The target is the DUF4154 domain-containing protein from Thioflexithrix psekupsensis.

Target sequence: MSQVSDDYFLKSTFLLNLVRFIEWPDEPMPKPEPLYFCFFGNDSFGTALDNIREKTVRGRELIIRKNIAFFEIKTCHLLFIDASKKEELNSILEATANYPILTVGDTPDFASAGGLVNLINYQGRIMLEINIDAAQRTQLRISSRLLSLARLIEEKRSQ

Starting binder: INFELFIDQMREFFLAFKEDEREESDGDDDEVEEEIEEAKENLKEFIRRIRRLYRRRLRRRRRR

This is the structural model for those sequences.
Amino acid sequence: MSQVSDDYFLKSTFLLNLVRFIEWPDEPMPKPEPLYFCFFGNDSFGTALDNIREKTVRGRELIIRKNIAFFEIKTCHLLFIDASKKEELNSILEATANYPILTVGDTPDFASAGGLVNLINYQGRIMLEINIDAAQRTQLRISSRLLSLARLIEEKRSQ
Amino acid sequence: INFELFIDQMREFFLAFKEDEREESDGDDDEVEEEIEEAKENLKEFIRRIRRLYRRRLRRRRRR
């Protein structure tokens, strides 16, 4: 008998592992500055984020930011864009396009709309989708191993 | 999301990450092999911790 899953607990754990494949361009050695995980929109994760508090990635402390304003999204290293921001998605992606920000969503059209990484439940697994066009534009270094684990999505252009 | 499939997926990601580190290293093969074995033990600890936390969350949700 299958158990009721806590999808946001699993997604929070996935996010922690995902960033191990990502390098930000301005990272000194040692890594004294924190990594900011920002959750923009309704707080769907809730207490699931307690699972990843107080963790480190390559020596950087992980700091969770919720309830941020639109003008604060540029300060984030990872920006999870909640489904509640669907109507603002294009504006958010435009505002972050020239910054080394890992944009993450979990809605069906997120990657094709220009989001960098999408987390979809498919057949009981988290399907990792990566927008290949956004990946080519980003200032982030994305491991080829991560790309091999992902479904590569072409960005849909409005023409 | 099925928890056991998620755990399998975490193993896949962990192994992929260690392969990525190995290919970037041109160091001693014995030293790399020791790091891989240590990493496998850390993965076992990680999985045990996640299973315990996940079961605890499911129990709390059923009480509500």
């Amino acid at each position: 008998m299958s158990q009721v899953s806590d999808d946001y607990f699993l997604k929070s754990t996935f996010l922690l592992n995902l960033v191990r494949f990502i390098e930000w361009p301005d990272e000194p050695m040692p890594k004294p500055e924190p990594l900011y995980f920002c959750f923009f929109g309704n707080d769907s994760f809730g207490t699931a984020l307690d699972n990843i508090r107080e963790k480190t990635v390559r020596g950087r402390e992980l700091i969770i930011r919720k309830n941020i304003a639109f003008f604060e999204i540029k300060t984030c290293h990872l920006l999870f864009i909640d489904a509640s921001k669907k109507e603002e998605l294009n504006s958010i992606l435009e505002a972050t396009a020239n910054y080394p920000i890992l944009t993450v969503g979990d809605t069906p059209d997120f990657a094709s709309a220009g989001g960098l990484v999408n987390l979809i439940n498919y057949q009981g697994r988290i399907m990792l989708e990566i927008n290949i066009d956004a990946a080519q534009r980003t200032q982030l270094r994305i491991s080829s191993r991560l790309l091999s684990l992902a479904r590569l999505i072409e960005e849909k252009r409005s023409q | 999301i099925n928890f056991e499939l998620f755990i399998d997926q975490m193993r896949e990601f962990f192994l992929a990450f260690k392969e990525d580190e190995r290919e970037e290293s041109d160091g001693d093969d014995d030293e790399v092999e020791e790091e891989i074995e240590e990493a496998k033990e850390n993965l076992k600890e990680f999985i045990r911790r996640i299973r315990r936390l996940y079961r605890r969350r499911l129990r709390r949700r059923r009480r509500r």

All structures and binding effects here are computed, and only experiments could confirm them.

## Round 1: F6, D8, F13

The binder takes F6->G, D8->W and F13->Y in its first helix. F6 lies against target L10, T13, F14 and I126, D8 grazes target R125, and F13 sits among target F14, F21, L128, L146 and L149.

The modelled interface is plausibly less stable than that of the starting design, which remains the baseline. No reliable pose emerges. Glycine removes a packing ring and loosens helices, while tyrosine brings a hydroxyl into greasy surroundings, so either could contribute.

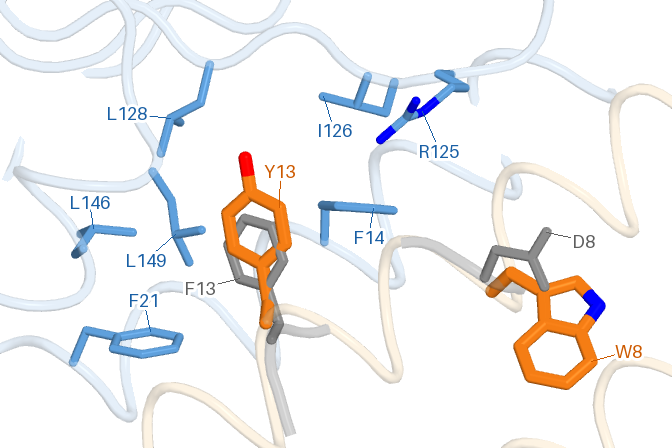
F13->Y and D8->W near target F14, F21, R125 and L146, with old side chains gray, new ones orange and target residues blue. Each close-up shows one of several predicted models, with close polar atoms joined by dashes; a bond that most other predictions lack is treated as absent in the text.

## Round 2: I1, F6, R61

The swaps are I1->L, F6->Y and R61->Y. Binder I1 touches target D7, L10, K11, N121 and I126, F6 covers the patch around target L10 and F14, and R61 forms a salt bridge with target D6.

If tested, this variant is expected to fall behind the baseline. It cannot be placed with confidence. Tyrosine at 61 gives up the charge pair, but the other swaps may matter as much.

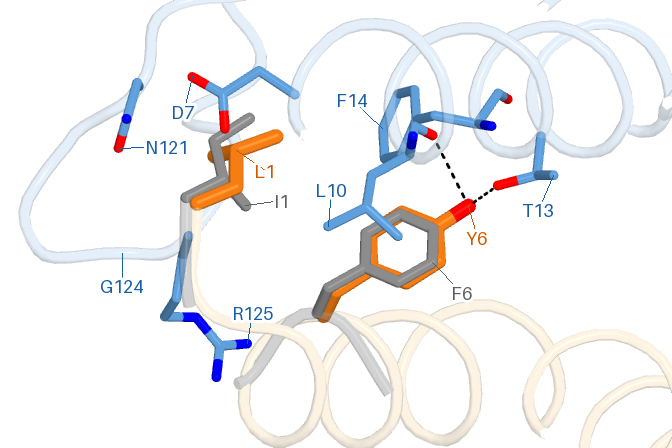
I1->L and F6->Y beside target D7, L10, F14 and N121.

## Round 3: I50

I50->T changes a residue of the binder's second helix that rests on target F9 and T13.

For predicted binding, this is neither a gain nor a loss, and the baseline stays. Threonine keeps the contact with target F9 and lets go of T13, suggesting that the latter contributes little here.

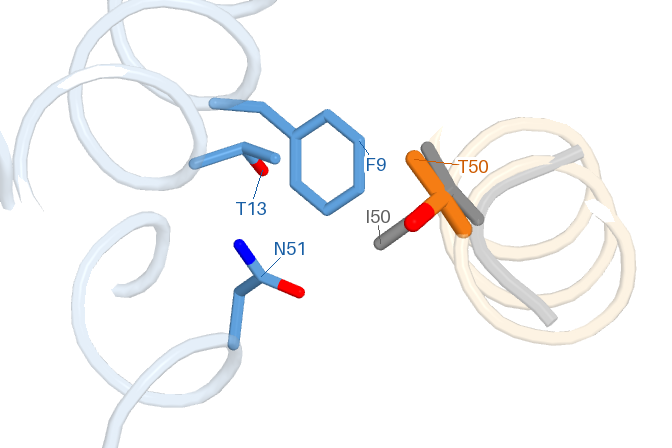
I50->T with target F9, T13 and N51.

## Round 4: L5, F6, F17

L5->M, F6->W and F17->W come together. Binder L5 leans on target G124 and R125, F6 on target L10, T13, F14 and I126, and F17 on target R20 and F21.

The computed interface is plausibly as stable as before, so none is kept. M5 and W17 retain their predecessors' partners. W6 loses target F14 but hydrogen-bonds to the backbone of target L10. Both aromatic sites appear to have room for a larger ring.

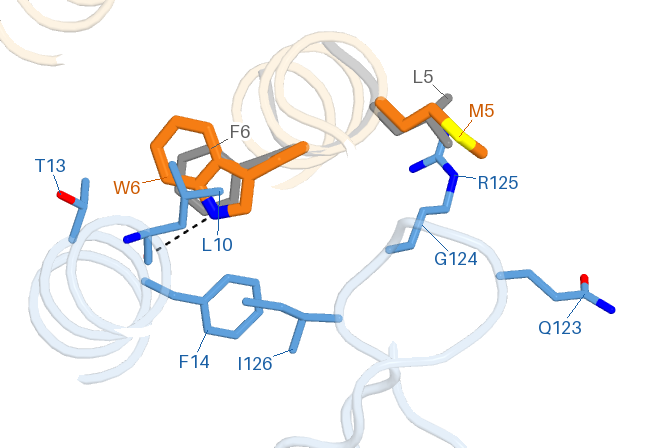
F6->W and L5->M near target L10, F14, R125 and I126.

## Round 5: L5

L5->Y puts a ring where the binder's leucine meets target G124 and R125.

In a test, it is predicted to finish level with the baseline, which stands. Tyrosine touches the same residues, while the salt bridge from binder E12 to target R125 disappears. Extra bulk seems to buy nothing on this edge.

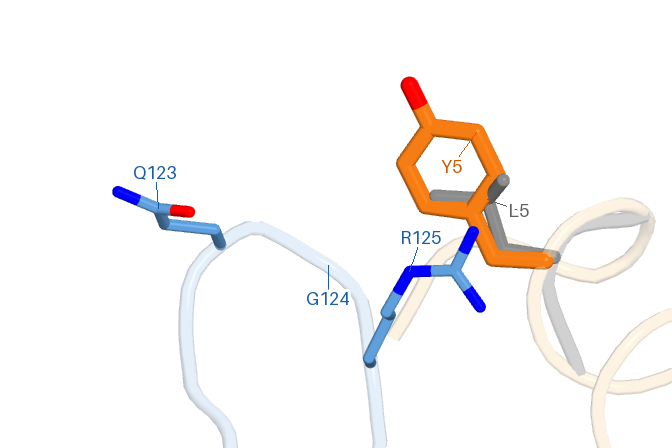
L5->Y beside target Q123, G124 and R125.

## Round 6: I1, M10, E23

The binder receives I1->L, M10->K and E23->D. I1 nestles by target L10, N121 and I126, M10 touches target F14 and N17, and binder E23 pairs with target R145.

In predicted binding, this is a step back from the baseline, with no dependable pose. Lysine may bury a charge beside target F14, and aspartate may fall short of R145. I1->L also features in round 2, but is never tried alone.

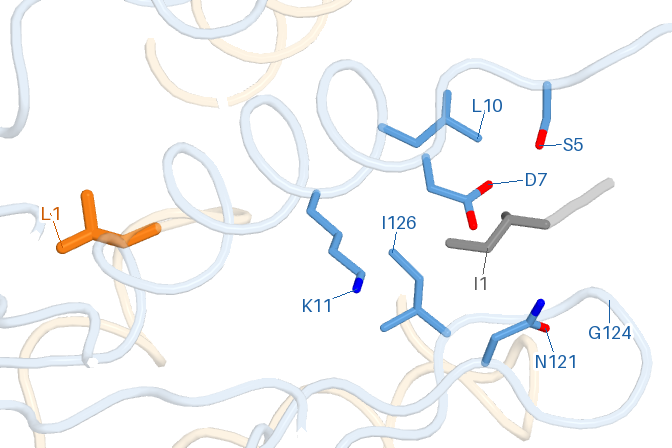
I1->L, overlaid on the baseline's pose, with target D7, L10, N121 and I126.

## Round 7: L5, F46, L58

This round makes L5->F, F46->E and L58->H. Binder L5 contacts target G124 and R125, F46 contacts target T13, and L58 has no lasting partner.

The interface is modelled as about equally stable, leaving the baseline unchanged. F5 keeps the leucine's contacts, E46 comes away from the target, and H58 hydrogen-bonds to target D6. Gain and loss may cancel, or F46 may matter little in this pose.

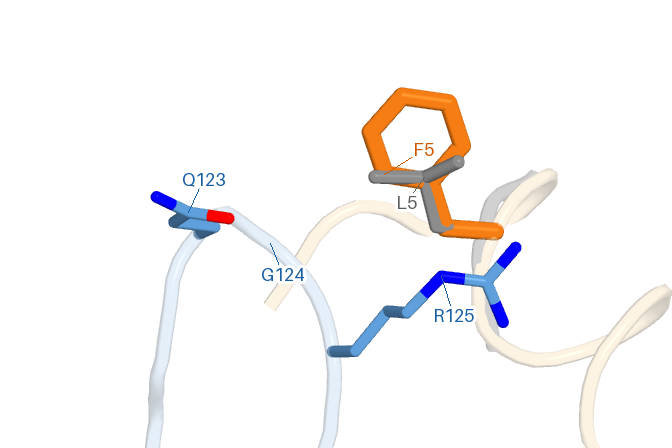
L5->F against target Q123, G124 and R125.

## Round 8: F3

F3->P replaces a ring at the start of the binder's first helix that touches target L10.

If tested, it is expected to come out ahead, and it becomes the baseline. Proline makes no steady target contact, but the pose shifts. Binder E12 reaches target L149, and binder E35 hydrogen-bonds to the backbone of target R58. Binder E24 also ends up near the like-charged target E23. Proline suits a helix's first turn, so the benefit probably comes from local shape and the reseating of the binder.

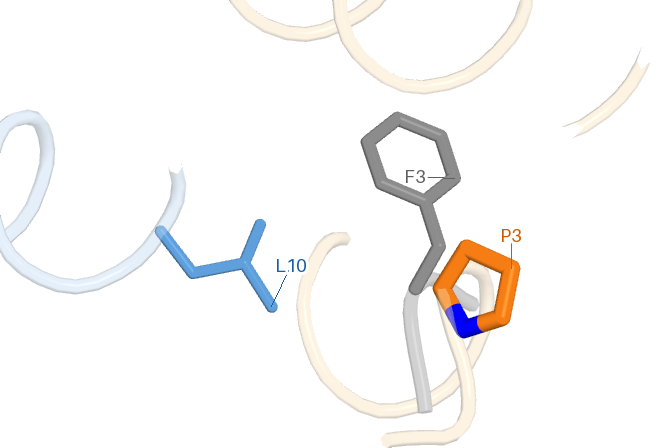
F3->P next to target L10.

## Round 9: L5

L5->D places an acid where the binder's leucine now only brushes target Q123 and G124.

Predicted binding neither improves nor declines, and the baseline holds. Aspartate skims those residues and target R125 without forming a salt bridge. Position 5 looks too peripheral for its chemistry to count for much.

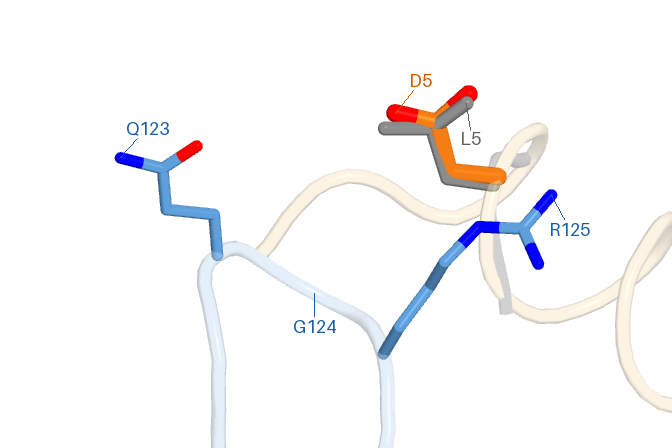
L5->D near target Q123, G124 and R125.

## Round 10: E19, D20, A39

The swaps are E19->W, D20->Y and A39->E. Binder E19 and D20 both form salt bridges with target R145, D20 also hydrogen-bonds to target S143, and A39 sits against target R20.

The predicted interface is much less stable than the baseline's, and no convincing pose is found. Replacing the acids around target R145 with bulky rings is a likely cause, though crowding at 39 could add to it.

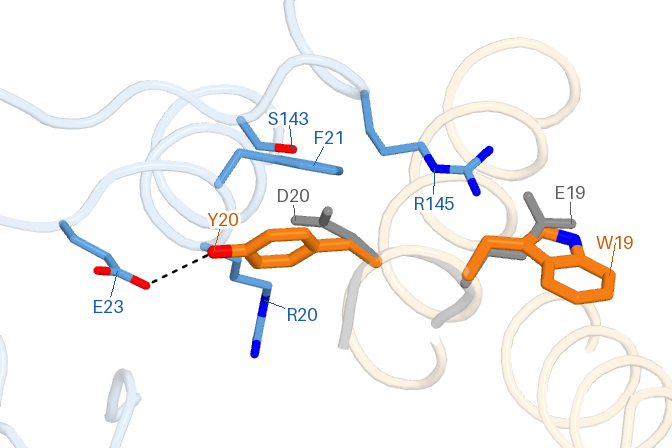
D20->Y and E19->W around target F21, S143 and R145.

## Round 11: E12, E45, F46

The binder takes E12->F, E45->I and F46->R. E12 touches target L149, E45 pairs with target K55, and F46 now lies among target T13, L16, N51 and K55.

In a test, this variant is predicted to trail the baseline by a wide margin. Its placement is unresolved. The swaps remove an acid and add a positive charge near target K55, which plausibly turns attraction into repulsion.

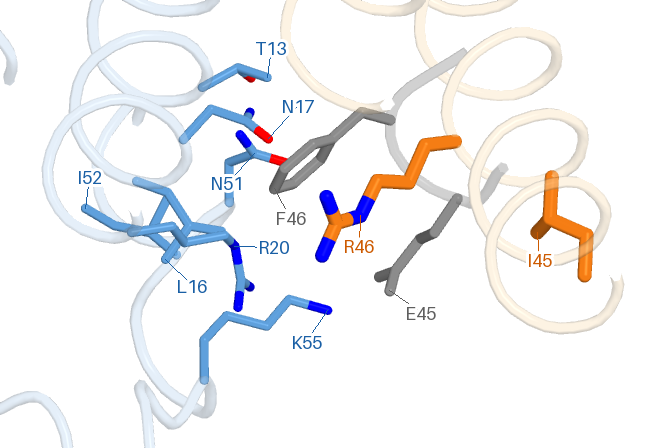
F46->R and E45->I near target T13, L16, N51 and K55.

## Round 12: F17, E19, A39

F17->Q, E19->M and A39->Y are combined. Binder F17 rests on target R20 and F21, E19 pairs with target R145, and A39 abuts target R20.

For computed binding, this is a large step backward from the baseline. Without a trustworthy pose, the lost ring, the lost charge and the added bulk all remain possible causes.

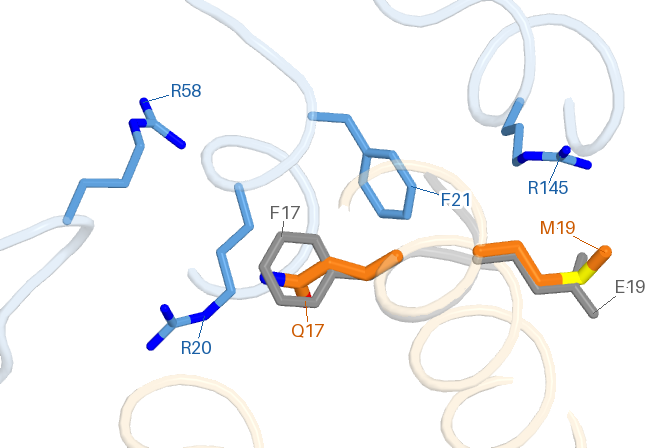
F17->Q and E19->M with target R20, F21 and R145.

## Round 13: N42, F46, R49

The second helix takes N42->V, F46->L and R49->F. Binder N42 grazes target L16, R20 and K55, F46 touches target T13, L16, N51 and K55, and R49 lies on target F9 while hydrogen-bonding to target N51.

The modelled interface is plausibly less stable, so the baseline stays. V42 meets target K55, L46 touches only target F9 and T13, and F49 keeps F9 alone. Binder I50 and L53 both lose target F9, suggesting that the new side chains disturb how this helix sits.

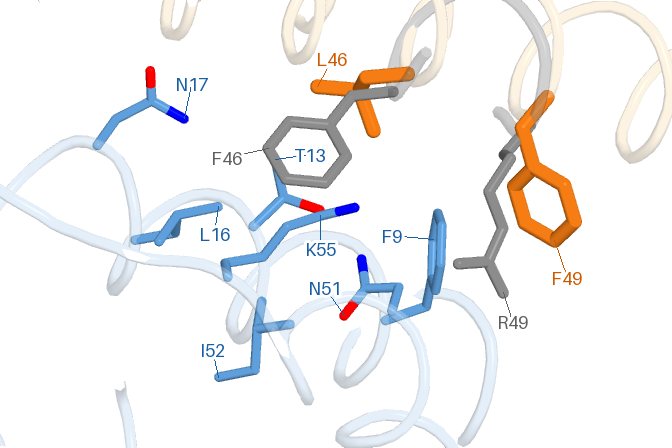
F46->L and R49->F beside target F9, T13, L16 and N51.

## Round 14: I1, F6, Q9

The swaps are I1->H, F6->S and Q9->F. Binder I1 contacts target L10, N121, G124 and R125, and F6 covers target L10, T13, F14 and I126. Q9 touches target F14 and hydrogen-bonds to the backbone of target I126.

If tested, this set is expected to land behind the baseline. H1 scarcely reaches target G124, S6 keeps only target L10, and F9 contacts target F14 and I126 without the hydrogen bond. Binder N2 also loses its backbone bond to target G124. The new ring apparently cannot offset this loosening of the N-terminal end.

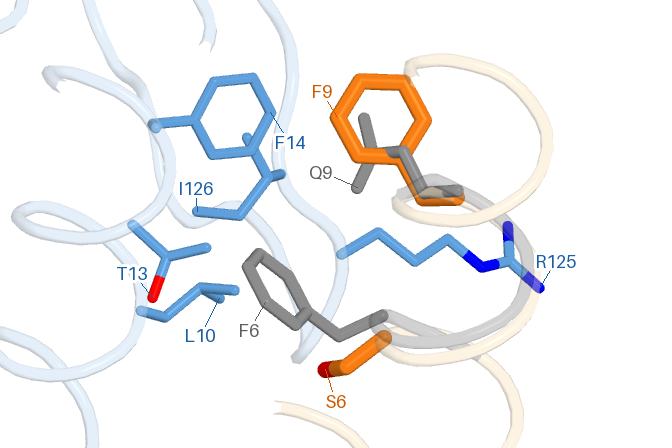
Q9->F and F6->S near target L10, F14 and I126.

## Round 15: F17, A39, N42

F17->D, A39->Q and N42->E all lie near target R20. Binder F17 packs against it and target F21, A39 touches it, and N42 skims it along with target L16 and K55.

In predicted binding, this is a loss relative to the baseline. Q39 hydrogen-bonds to target R20 and E42 forms a salt bridge with it, but D17 drops out of contact. The polar gains probably cannot replace a ring on target F21.

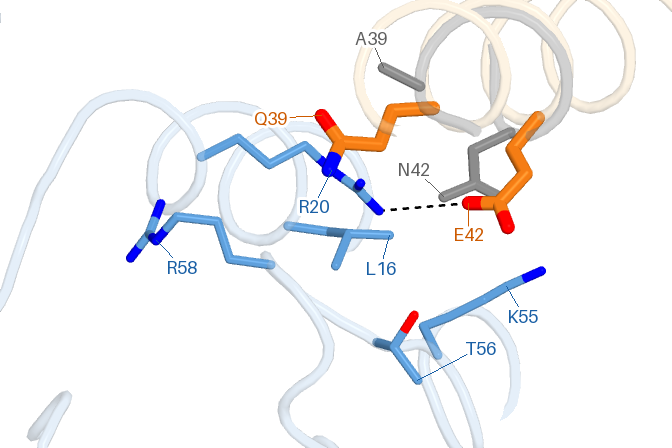
N42->E and A39->Q with target L16, R20 and K55.

## Round 16: F13, N42, R51

The binder receives F13->M, N42->D and R51->E. F13 sits against target F14, L128, L146 and L149, N42 only brushes target L16, R20 and K55, and R51 has no steady partner.

The computed interface is plausibly more stable, and all three swaps enter the baseline. D42 forms salt bridges with both target R20 and K55, M13 settles on target F14 and N17, and E51 stays clear. Binder E12 also pairs with target R125 again. An acid between basic residues is an appealing explanation, but no swap is isolated, and round 15's variant pairs glutamate with R20 without a net gain.

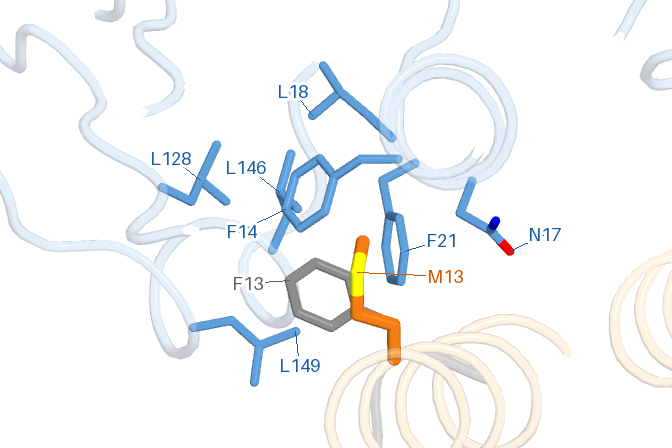
F13->M among target F14, N17, L128, L146 and L149.

## Round 17: A16, S25, F46

This round makes A16->L, S25->A and F46->E. Binder A16 touches target F21, S25 sits in a loop without lasting target contact, and F46 lies among target T13, L16, N51 and K55.

In a test, it is predicted to come out behind the baseline. L16 extends to target R145 and L149, A25 stays free, and E46 trades the ring's packing for a hydrogen bond to target N17. F46->E is tolerated in round 7, before the pose shift, when the ring touches only target T13. It may cost more now, although the leucine could also be responsible.

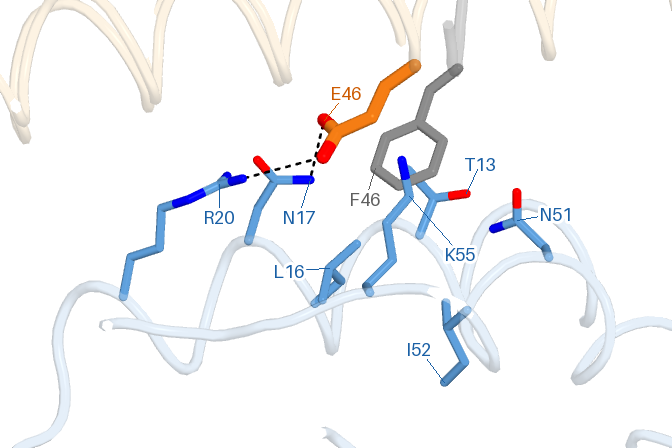
F46->E near target T13, L16, N17 and K55.

## Round 18: N2, E24, R49

The swaps are N2->D, E24->K and R49->A. Binder N2 makes a backbone hydrogen bond with target G124, E24 lies near the like-charged target E23, and R49 touches target F9 and hydrogen-bonds to target N51.

For predicted binding, this is an improvement, and it becomes the baseline. K24 forms a salt bridge with target E23, D2 keeps the backbone bond, and A49 retains target F9 while binder F46 gains target I52. Turning repulsion into attraction likely helps, and alanine may let the helix settle, but their shares cannot be separated.

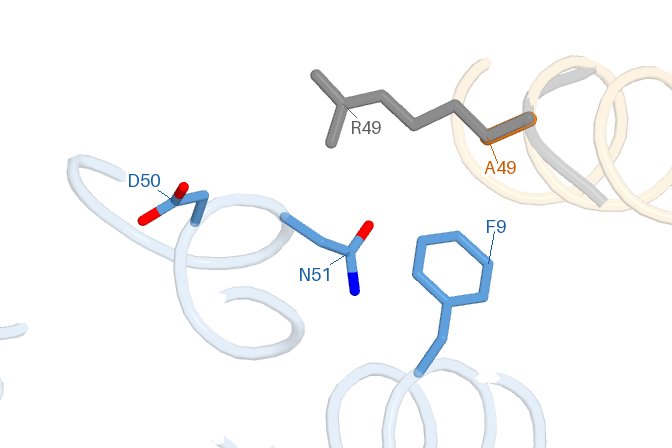
R49->A beside target F9, D50 and N51.

## What the predictions favor

The best design carries N2->D, F3->P, F13->M, E24->K, N42->D, R49->A and R51->E. It has a confidently modelled interface and is predicted to bind far better than the start.

Final binder: IDPELFIDQMREMFLAFKEDEREKSDGDDDEVEEEIEEAKEDLKEFIRAIERLYRRRLRRRRRR

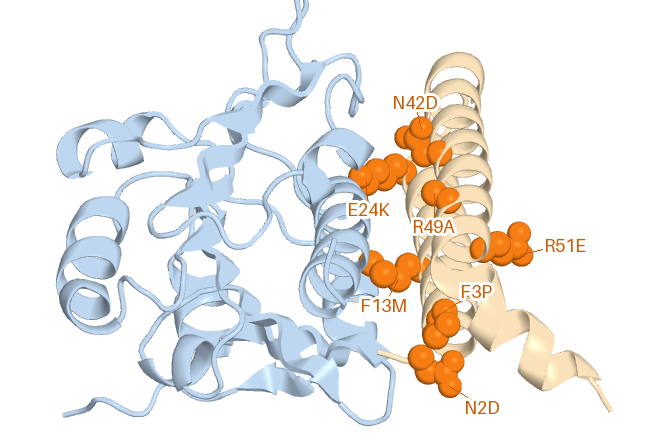
The final complex, with the target pale blue, the binder pale orange and side chains changed from the start as orange spheres.

The predictions favor a nonpolar core on the target's helical face. Keep large aromatics at binder 6, over target L10, F14 and I126, and at 17, over target R20 and F21. Tryptophan is tolerated at both. Keep phenylalanine at 46 against target L16 and I52, and methionines at 10 and 13 by target N17. At the N-terminal end, the models favor isoleucine at 1 and proline at 3, with hydrogen bonds from binder 2 and 9 to the backbone of target G124 and I126.

Around this core, they favor matched charges: acids at binder 19, 20 and 23 near target R145, at 42 and 45 by target R20 and K55, and at 12 by target R125, plus lysine at 24 facing target E23. Alanine suffices at 49, while the swaps at 5 and 50 make little predicted difference.

Avoid small or polar replacements for the core rings, bulky residues at 39, loss of the acids near target R145, and positive charge at 46. These cautions come from combined swaps, so they are less certain than the predicted gain from proline at 3, which is tried alone.